The starting design was a nanobody set against a largely helical face of extracellular globin-1 from Lumbricina (earthworms), whose sequence here may represent one domain.

Target: ECLVTEGLKVKLQWASAFGHAHQRVAFGLELWKGILREHPEIKAPFSRVRGDNIYSPQFGAHSQRVLSGLDITISMLDTPDMLAAQLAHLKVQHVERNLKPEFFDIFLKHLLHVLGDRLGTHFDFGAWHDCVDQIIDGIKDI

Starting design: QVQLVETGGGLVQPGGSLRLSCTASGFTFEYNILTWYRQAPGKQRELVAVIFGESGLQNYTDSVRGRFTISRDNTKNMVYLQMNSLKPEDTAVYYCNVLGTRSWGQGTQVTVSS

Structure prediction before any mutation:
Amino acid sequence: ECLVTEGLKVKLQWASAFGHAHQRVAFGLELWKGILREHPEIKAPFSRVRGDNIYSPQFGAHSQRVLSGLDITISMLDTPDMLAAQLAHLKVQHVERNLKPEFFDIFLKHLLHVLGDRLGTHFDFGAWHDCVDQIIDGIKDI
Amino acid sequence: QVQLVETGGGLVQPGGSLRLSCTASGFTFEYNILTWYRQAPGKQRELVAVIFGESGLQNYTDSVRGRFTISRDNTKNMVYLQMNSLKPEDTAVYYCNVLGTRSWGQGTQVTVSS
């Protein structure tokens, strides 16, 4: 469960780790390199956005769309009614794309790795795990 | 299925040390985030320490920082918690966990009393 105090920590740390402009592109590259290194089979659902080449402009745009959705969702951690509406919207989108539930656990794992790398000893793993786990549970079709 | 087995608990006096070990079967630790939690009687399970798979970054709850050290041995699928300068408030059942699993082991009891 994502406590109010945990949500505030997540918002602050996200702003620092995600950064601006080229920092956001680098964040996305590091995230998807980790995901695809461990699970190369995940490329197939992303062929329409050039999942075969994570350095392509098509995949870069896709990566930024995914992270922007997360960014918007994090901004709502302290507004429960808006958060619920956002998660319901994202759930519909992911059902329409036929994404398997286990992908979200893989995504969470690699997201936390990138955040840990960027934030170092300041990274509040407990707060992030609780809050992102709540987000992902709201999106999973399970 | 993932199976988690914690060992190394026991009764120690304040100021003493223990080393906890955990094994998991069913997947490799290498890419995974490994954690130790503890649960004291009448309290909720709380995070104690975390170690990241690729970076090796370690983080600790404030009450154990400087006294406890998490480490891993990926070749043996083992995670460890070295506990030094133990205090009575460290008394709890200690559990390891692998991020993304819903399974818990039986834990290992650590009791710190004179």
């Amino acid at each position: 469960e994502c406590l109010v105090t945990e949500g505030l920590k997540v918002k602050l740390q996200w702003a620092s780790a995600f950064g601006h402009a080229h920092q956001r592109v680098a964040f996305g590259l590091e995230l998807w390199k980790g995901i695809l290194r461990e699970h190369p089979e995940i490329k197939a659902p992303f062929s329409r956005v050039r999942g075969d080449n994570i350095y392509s402009p098509q995949f870069g745009a896709h990566s930024q769309r995914v992270l922007s959705g997360l960014d918007i969702t994090i901004s709502m951690l302290d507004t429960p009614d808006m958060l619920a509406a956002q998660l319901a919207h994202l759930k519909v989108q992911h059902v329409e794309r036929n994404l398997k539930p286990e992908f979200f656990d893989i995504f969470l794992k690699h997201l936390l790795h990138v955040l840990g790398d960027r934030l170092g000893t300041h990274f509040d793993f407990g707060a992030w795990h609780d809050c992102v786990d709540q987000i992902i549970d709201g999106i999973k079709d399970i | 299925q993932v199976q988690l087995v914690e060992t190394g608990g026991g009764l120690v006096q304040p100021g003493g040390s223990l080393r906890l070990s955990c094994t998991a079967s069913g997947f490799t630790f290498e890419y995974n985030i490994l954690t130790w939690y503890r649960q004291a009687p009448g309290k909720q399970r709380e995070l104690v320490a975390v170690i990241f798979g690729e970076s090796g970054l370690q983080n600790y709850t404030d009450s154990v920082r400087g006294r406890f050290t998490i480490s891993r041995d990926n070749t043996k699928n083992m995670v460890y918690l070295q506990m030094n300068s133990l205090k009575p408030e460290d008394t709890a059942v200690y559990y390891c966990n692998v991020l993304g699993t819903r399974s818990w082991g039986q834990g290992t009891q650590v009791t710190v009393s004179s």

Residues were numbered sequentially along each chain, not by an antibody scheme. Binder Ile33, Thr35, Leu47, Val50 and Phe52 surrounded target Phe125, while CDR2 lay across target His113 and CDR3 reached target Lys109, Leu112 and His129. All structures and effects on binding came from computational prediction, not from laboratory tests. Each variant was made from, and compared with, the working design, meaning the best up to that point.

After substitution of glutamate 54 to tryptophan, the binder was predicted to hold the target about as tightly as the starting design did. This CDR2 residue exchanged a salt bridge with target Arg37 for contact through its ring, while still touching target His113. Ring packing may have offset the lost charge pair. Glutamate was retained.

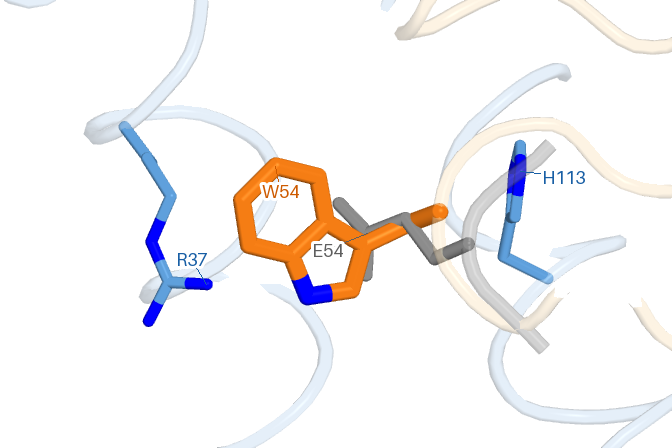
Glutamate 54 to tryptophan beside target Arg37 and His113, with the old side chain gray, the new one orange and target residues blue. These views use one predicted model apiece and draw its polar contacts as dashes; only those that persist from model to model count as bonds in the text.

Isoleucine 33 to glutamine, in CDR1, diminished predicted binding and was discarded. Isoleucine had rested against target His113 and Phe125, whereas the variant could not be placed reliably. A polar amide was probably ill suited to lying between these rings.

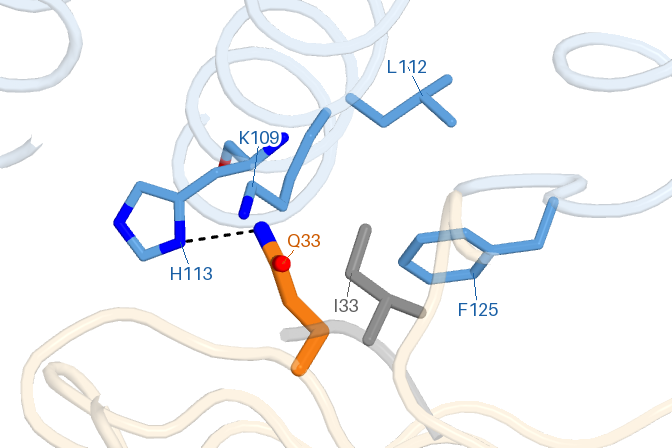
Isoleucine 33 to glutamine, with target Lys109, Leu112, His113 and Phe125.

Following substitution of phenylalanine 52 to methionine, predicted binding was enhanced, and this variant became the working design. The CDR2 methionine kept contact with target Leu112, His113 and Phe123 but gave up Gly116 and Phe125. Its flexible chain may have fitted this hydrophobic patch more comfortably than a rigid ring, despite touching less of it.

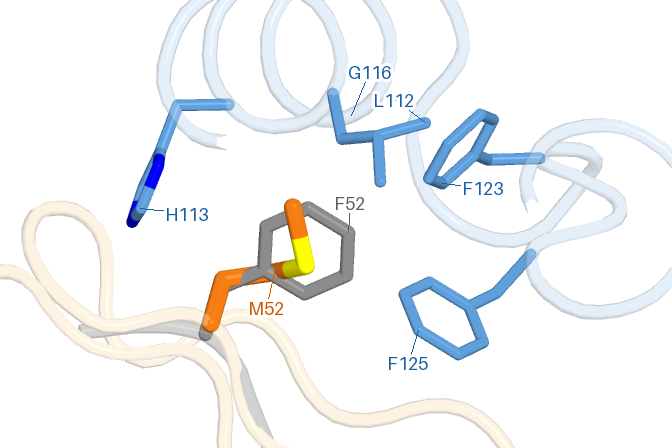
Phenylalanine 52 to methionine, with target Leu112, His113, Gly116, Phe123 and Phe125.

The predicted effect of serine 55 to isoleucine was neither stronger nor weaker binding, so serine stayed. In the working design it only grazed target Asp117, and isoleucine found no stable partner, suggesting a peripheral CDR2 position. The backbone hydrogen bond from binder Gly53 to target His113 disappeared without evident cost.

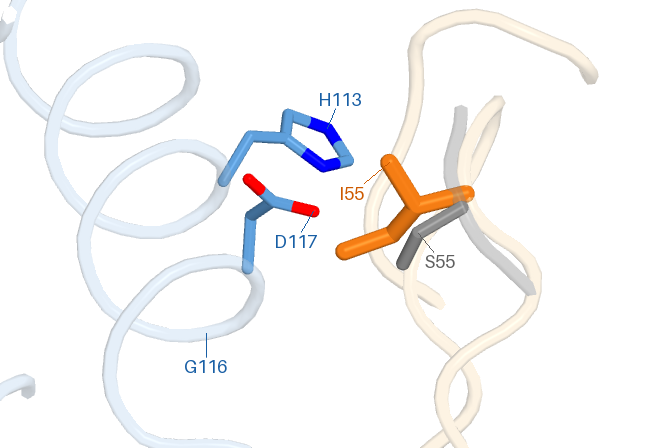
Serine 55 to isoleucine, with target His113, Gly116 and Asp117.

The variant combining methionine 52 to valine and asparagine 59 to serine was predicted to bind far more loosely and was dropped. Methionine had covered target Leu112, His113 and Phe123, and asparagine had hydrogen bonded to the Phe123 backbone. No dependable binding arrangement emerged. Both replacements were shorter and may have fallen short of their partners, but their effects could not be separated.

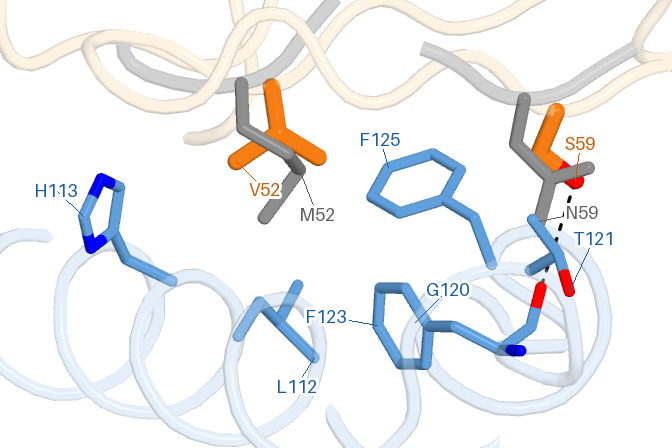
Methionine 52 to valine and asparagine 59 to serine, with target Leu112, His113, Phe123 and Phe125.

After arginine 102 to serine, the modelled hold on the target was about the same, and arginine was kept. This CDR3 arginine had paired with target Asp137 while lying near the like-charged Lys140; serine made no lasting contact. Losing an attraction and a repulsion together may have balanced out.

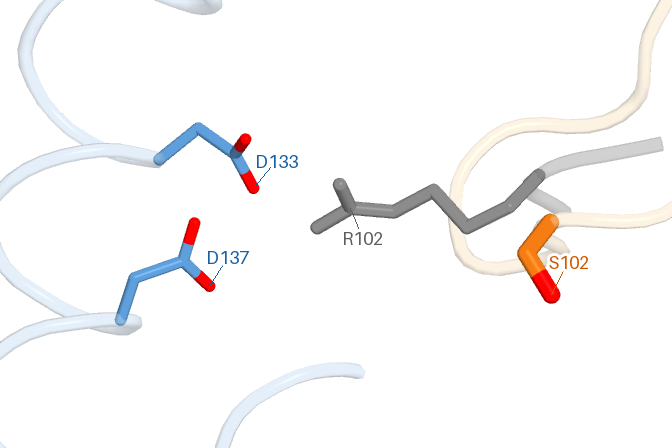
Arginine 102 to serine, with target Asp133 and Asp137.

Tyrosine 31 to phenylalanine and leucine 99 to phenylalanine were examined together; they enhanced predicted binding and were carried forward. In CDR1, residue 31 still met target Arg37 and Glu38 without its hydroxyl. In CDR3, Phe99 kept the leucine's contacts with target Lys109, Leu112, Phe125 and His129 and added Leu108. Fuller coverage of this patch was a plausible cause, although neither substitution was tested alone.

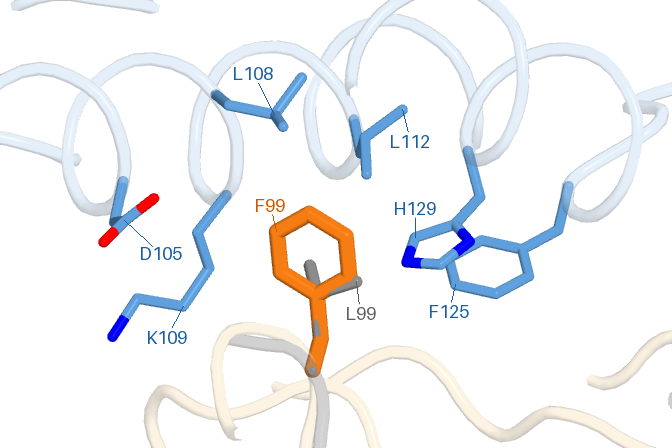
Leucine 99 to phenylalanine, with target Leu108, Lys109, Leu112, Phe125 and His129.

Following leucine 57 to arginine, computed binding was essentially unaltered, and leucine remained. The CDR2 leucine had lain over target Gly116 and Gly120. Arginine still touched Gly120, and added a hydrogen bond to the Gly116 backbone and a salt bridge with target Asp117. These bonds may only have repaid the cost of displacing water from the charged groups.

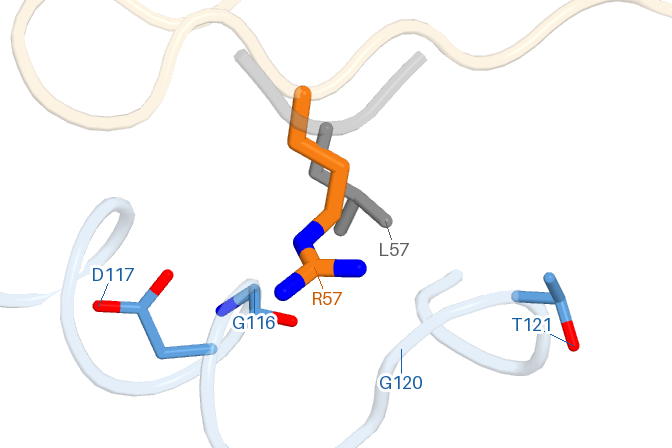
Leucine 57 to arginine, with target Gly116, Asp117 and Gly120.

The predicted effect of glycine 100 to arginine was stronger binding, and it joined the working design. Glycine had made no consistent contact. Arginine extended from CDR3 along target Asp105 and Leu108 and formed salt bridges with Asp105, Asp133 and Asp137. This acidic cluster apparently outweighed repulsion from nearby target Lys140.

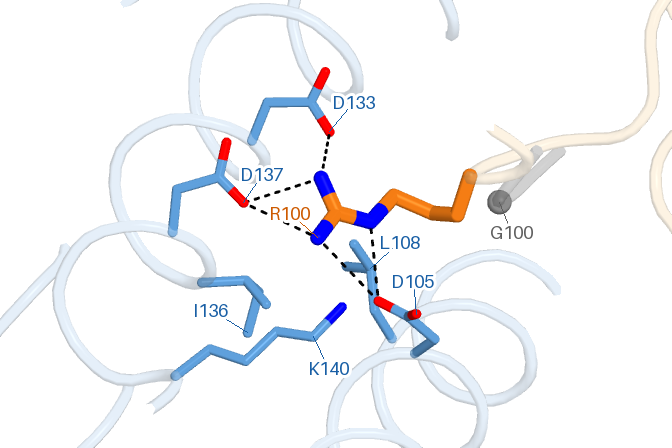
Glycine 100 to arginine, with target Asp105, Leu108, Asp133, Asp137 and Lys140.

Leucine 57 to arginine, repeated in this new background, was again predicted to be on par and was not adopted. Arginine matched the leucine's contacts with target Gly116 and Gly120 and formed the same polar bonds as before, again without net benefit.

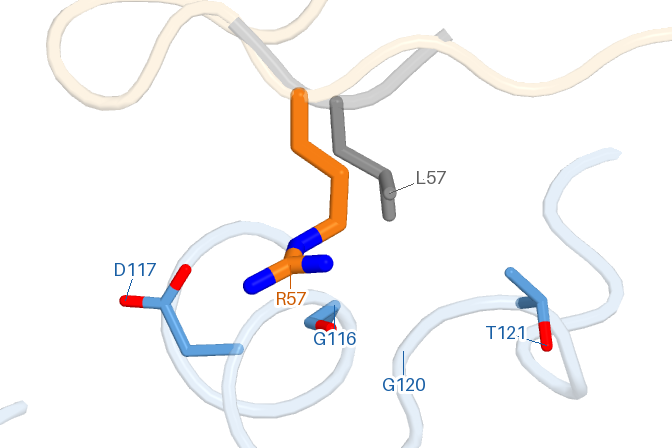
Leucine 57 to arginine, with target Gly116, Asp117, Gly120 and Thr121.

After threonine 28 to asparagine and asparagine 32 to glycine, the binder was predicted to hold on more tightly, and both were kept. Residue 28 merely brushed target Glu38 in either form. Residue 32 lost its hydrogen bond to target Lys109, while binder Phe31 gained contact with target His110. Glycine may have let CDR1 settle differently, but the contacts did not clearly explain the gain or assign it to either substitution.

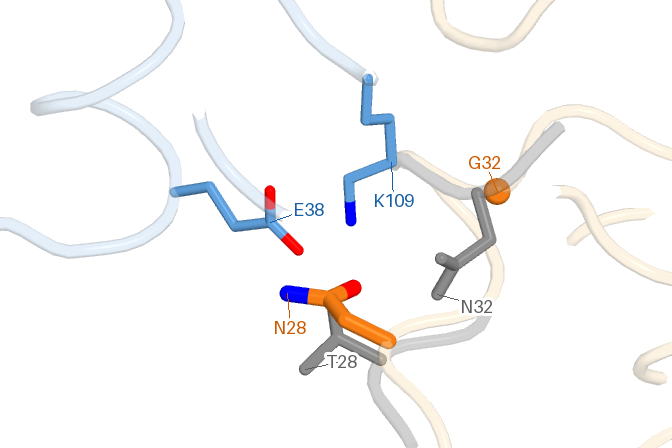
Asparagine 32 to glycine and threonine 28 to asparagine, with target Glu38 and Lys109.

The pairing of leucine 57 to tryptophan with phenylalanine 99 to leucine diminished predicted binding and was set aside. Tryptophan kept target Gly116, reached Phe123 and Phe125, and hydrogen bonded to the Gly120 backbone. Leu99 lost target Leu108 and Phe125. That loss may have mattered more, although a cost from the bulky tryptophan could not be excluded.

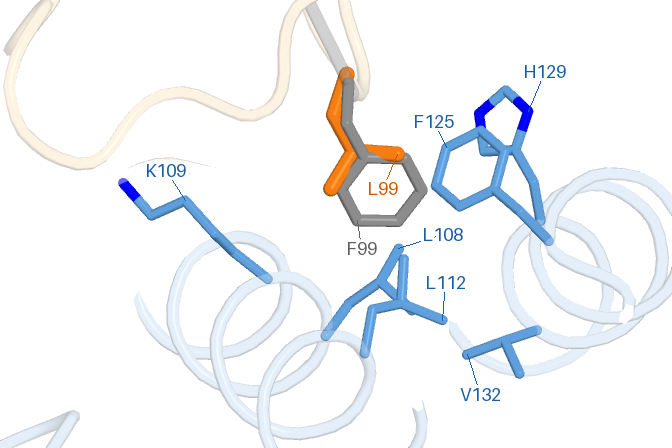
Phenylalanine 99 to leucine, with target Leu108, Lys109, Leu112, Phe125 and His129.

Following phenylalanine 31 to leucine and arginine 100 to leucine, predicted binding was greatly reduced, and neither was kept. Leu31 retained target Glu38 but lost Arg37 and His110. Leu100 touched target Asp105, Leu108 and Ile136 but could not replace the salt bridges to Asp105 and Asp133. A new hydrogen bond from binder Tyr37 to target His129 evidently did not compensate.

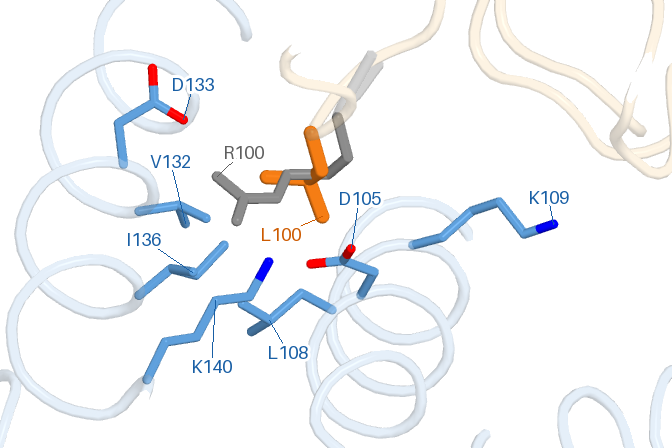
Arginine 100 to leucine, with target Asp105, Leu108, Asp133, Ile136 and Lys140.

The computed effect of arginine 100 to leucine alone was weaker binding, so arginine stayed. Leucine touched only target Asp105, the salt bridges vanished, and binder Phe99 lost target Leu108. This supported a role for positive charge here, and the milder decline suggested that Leu31 had added to the preceding loss.

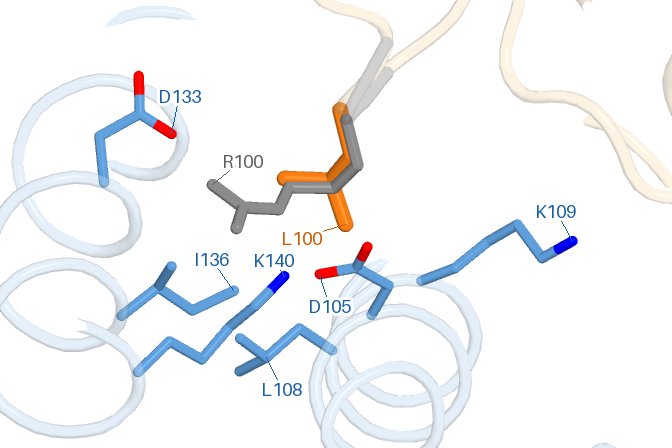
Arginine 100 to leucine, with target Asp105, Leu108, Asp133 and Lys140.

The variant with valine 50 to isoleucine and glycine 53 to proline was predicted to be far looser and was rejected. Residue 50 still touched target Phe125, and proline rested against target His113 with the backbone hydrogen bond intact. However, binder Phe31, Ile33 and Met52 lost target His110, His113 and Leu112, respectively. Added bulk or a stiffer CDR2 may have displaced these neighbors.

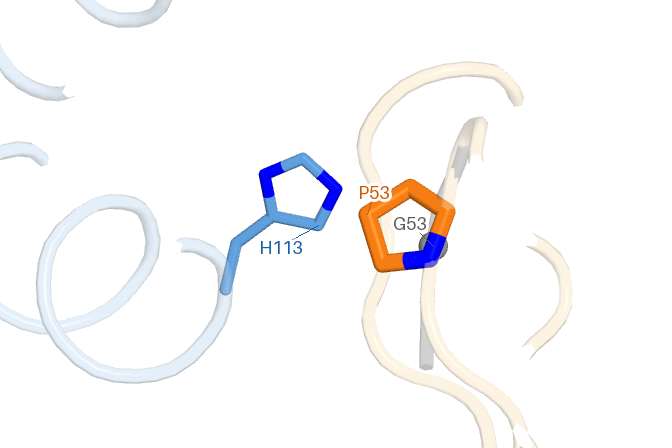
Glycine 53 to proline, with target His113.

After phenylalanine 31 to tryptophan and valine 50 to serine, the binder was expected to hold on about as tightly, and the working design stood. Tryptophan added target His113 to the phenylalanine's contacts, and serine still touched target Phe125. Binder Asn59 and Tyr37 gained hydrogen bonds to the target Phe125 backbone and His129, respectively. Both substitutions may have been tolerated, or their effects may have cancelled.

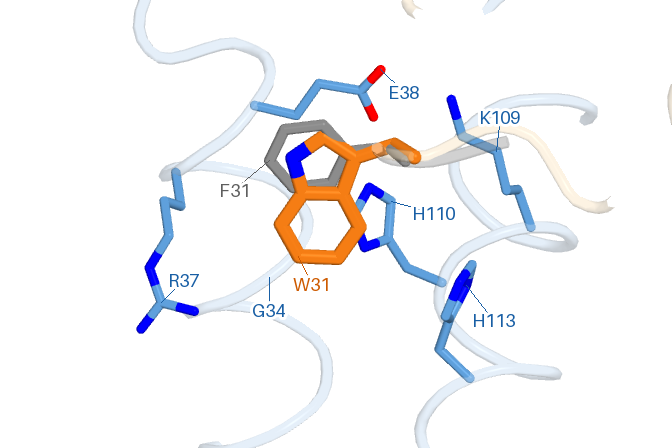
Phenylalanine 31 to tryptophan, with target Arg37, Glu38, His110 and His113.

Methionine 52 to phenylalanine and phenylalanine 99 to leucine, both returns to starting residues, sharply diminished predicted binding and were discarded. Phe52 regained target Phe125, but Leu99 lost it along with Leu108, and binder Phe31 lost target His110. The result agreed with the earlier preference for Met52 and the suspected value of Phe99.

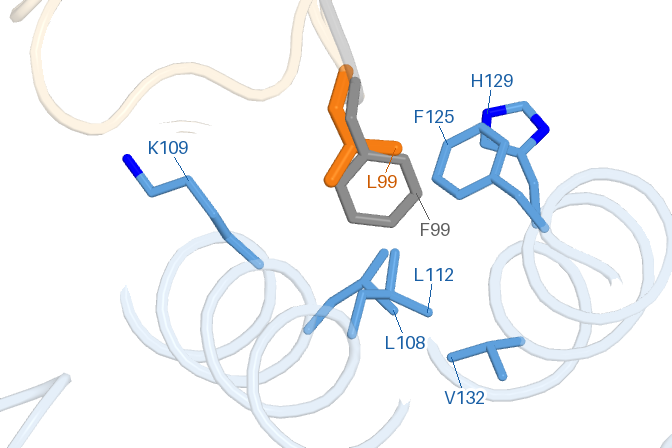
Phenylalanine 99 to leucine, with target Leu108, Lys109, Leu112, Phe125 and His129.

Following isoleucine 33 to threonine and glutamate 54 to valine, predicted binding was greatly reduced, and the pair was dropped. Threonine kept target Phe125 and hydrogen bonded to His113 but lost Lys109 and Leu112. Valine only skimmed target Arg37 and His113; binder Glu30 took over the Arg37 salt bridge, and binder Gly53 lost its hydrogen bond. Since glutamate had been replaceable earlier and glutamine at 33 had fared poorly, threonine was the likelier cause, though it was not isolated.

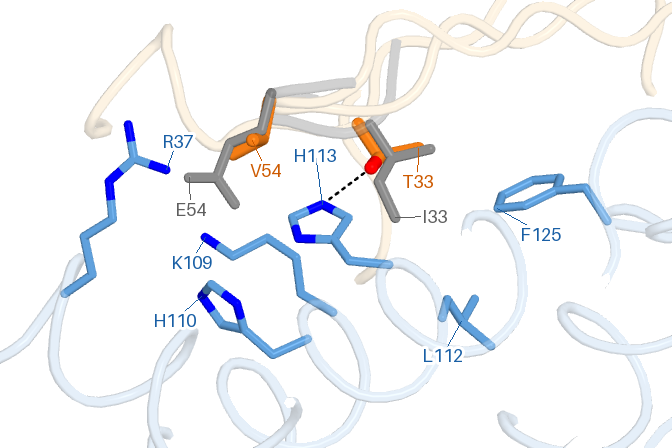
Isoleucine 33 to threonine and glutamate 54 to valine, with target Arg37, Lys109, Leu112, His113 and Phe125.

The best design overall carried Asn28, Phe31, Gly32, Met52, Phe99 and Arg100. It was predicted to bind far better than the starting design, with a confidently modelled interface.

Final design: QVQLVETGGGLVQPGGSLRLSCTASGFNFEFGILTWYRQAPGKQRELVAVIMGESGLQNYTDSVRGRFTISRDNTKNMVYLQMNSLKPEDTAVYYCNVFRTRSWGQGTQVTVSS

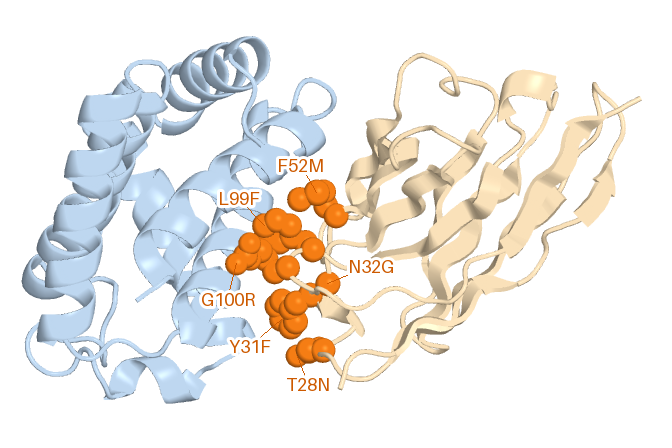
The final complex, with the target pale blue, the binder pale orange and side chains differing from the start as orange spheres.

The predictions favored a hydrophobic center around target Leu112, His113, Phe123 and Phe125, covered by binder Ile33, a flexible Met52 and an aromatic Phe99, with Thr35, Leu47 and Val50 also bordering Phe125. On the flanks they favored arginine at binder position 100, facing target Asp105 and Asp133, and an aromatic ring at 31 against target Arg37, Glu38 and His110. Binder Gly53 and Asn59 supplied hydrogen bonds involving backbone atoms, while the substitutions tried singly at 54, 55, 57 and 102 made little difference. The predictions disfavored polar residues at 33, loss of charge at 100 and, on evidence from paired substitutions only, leucine at 31 or 99, shortening 52 with 59, and Ile50 with Pro53.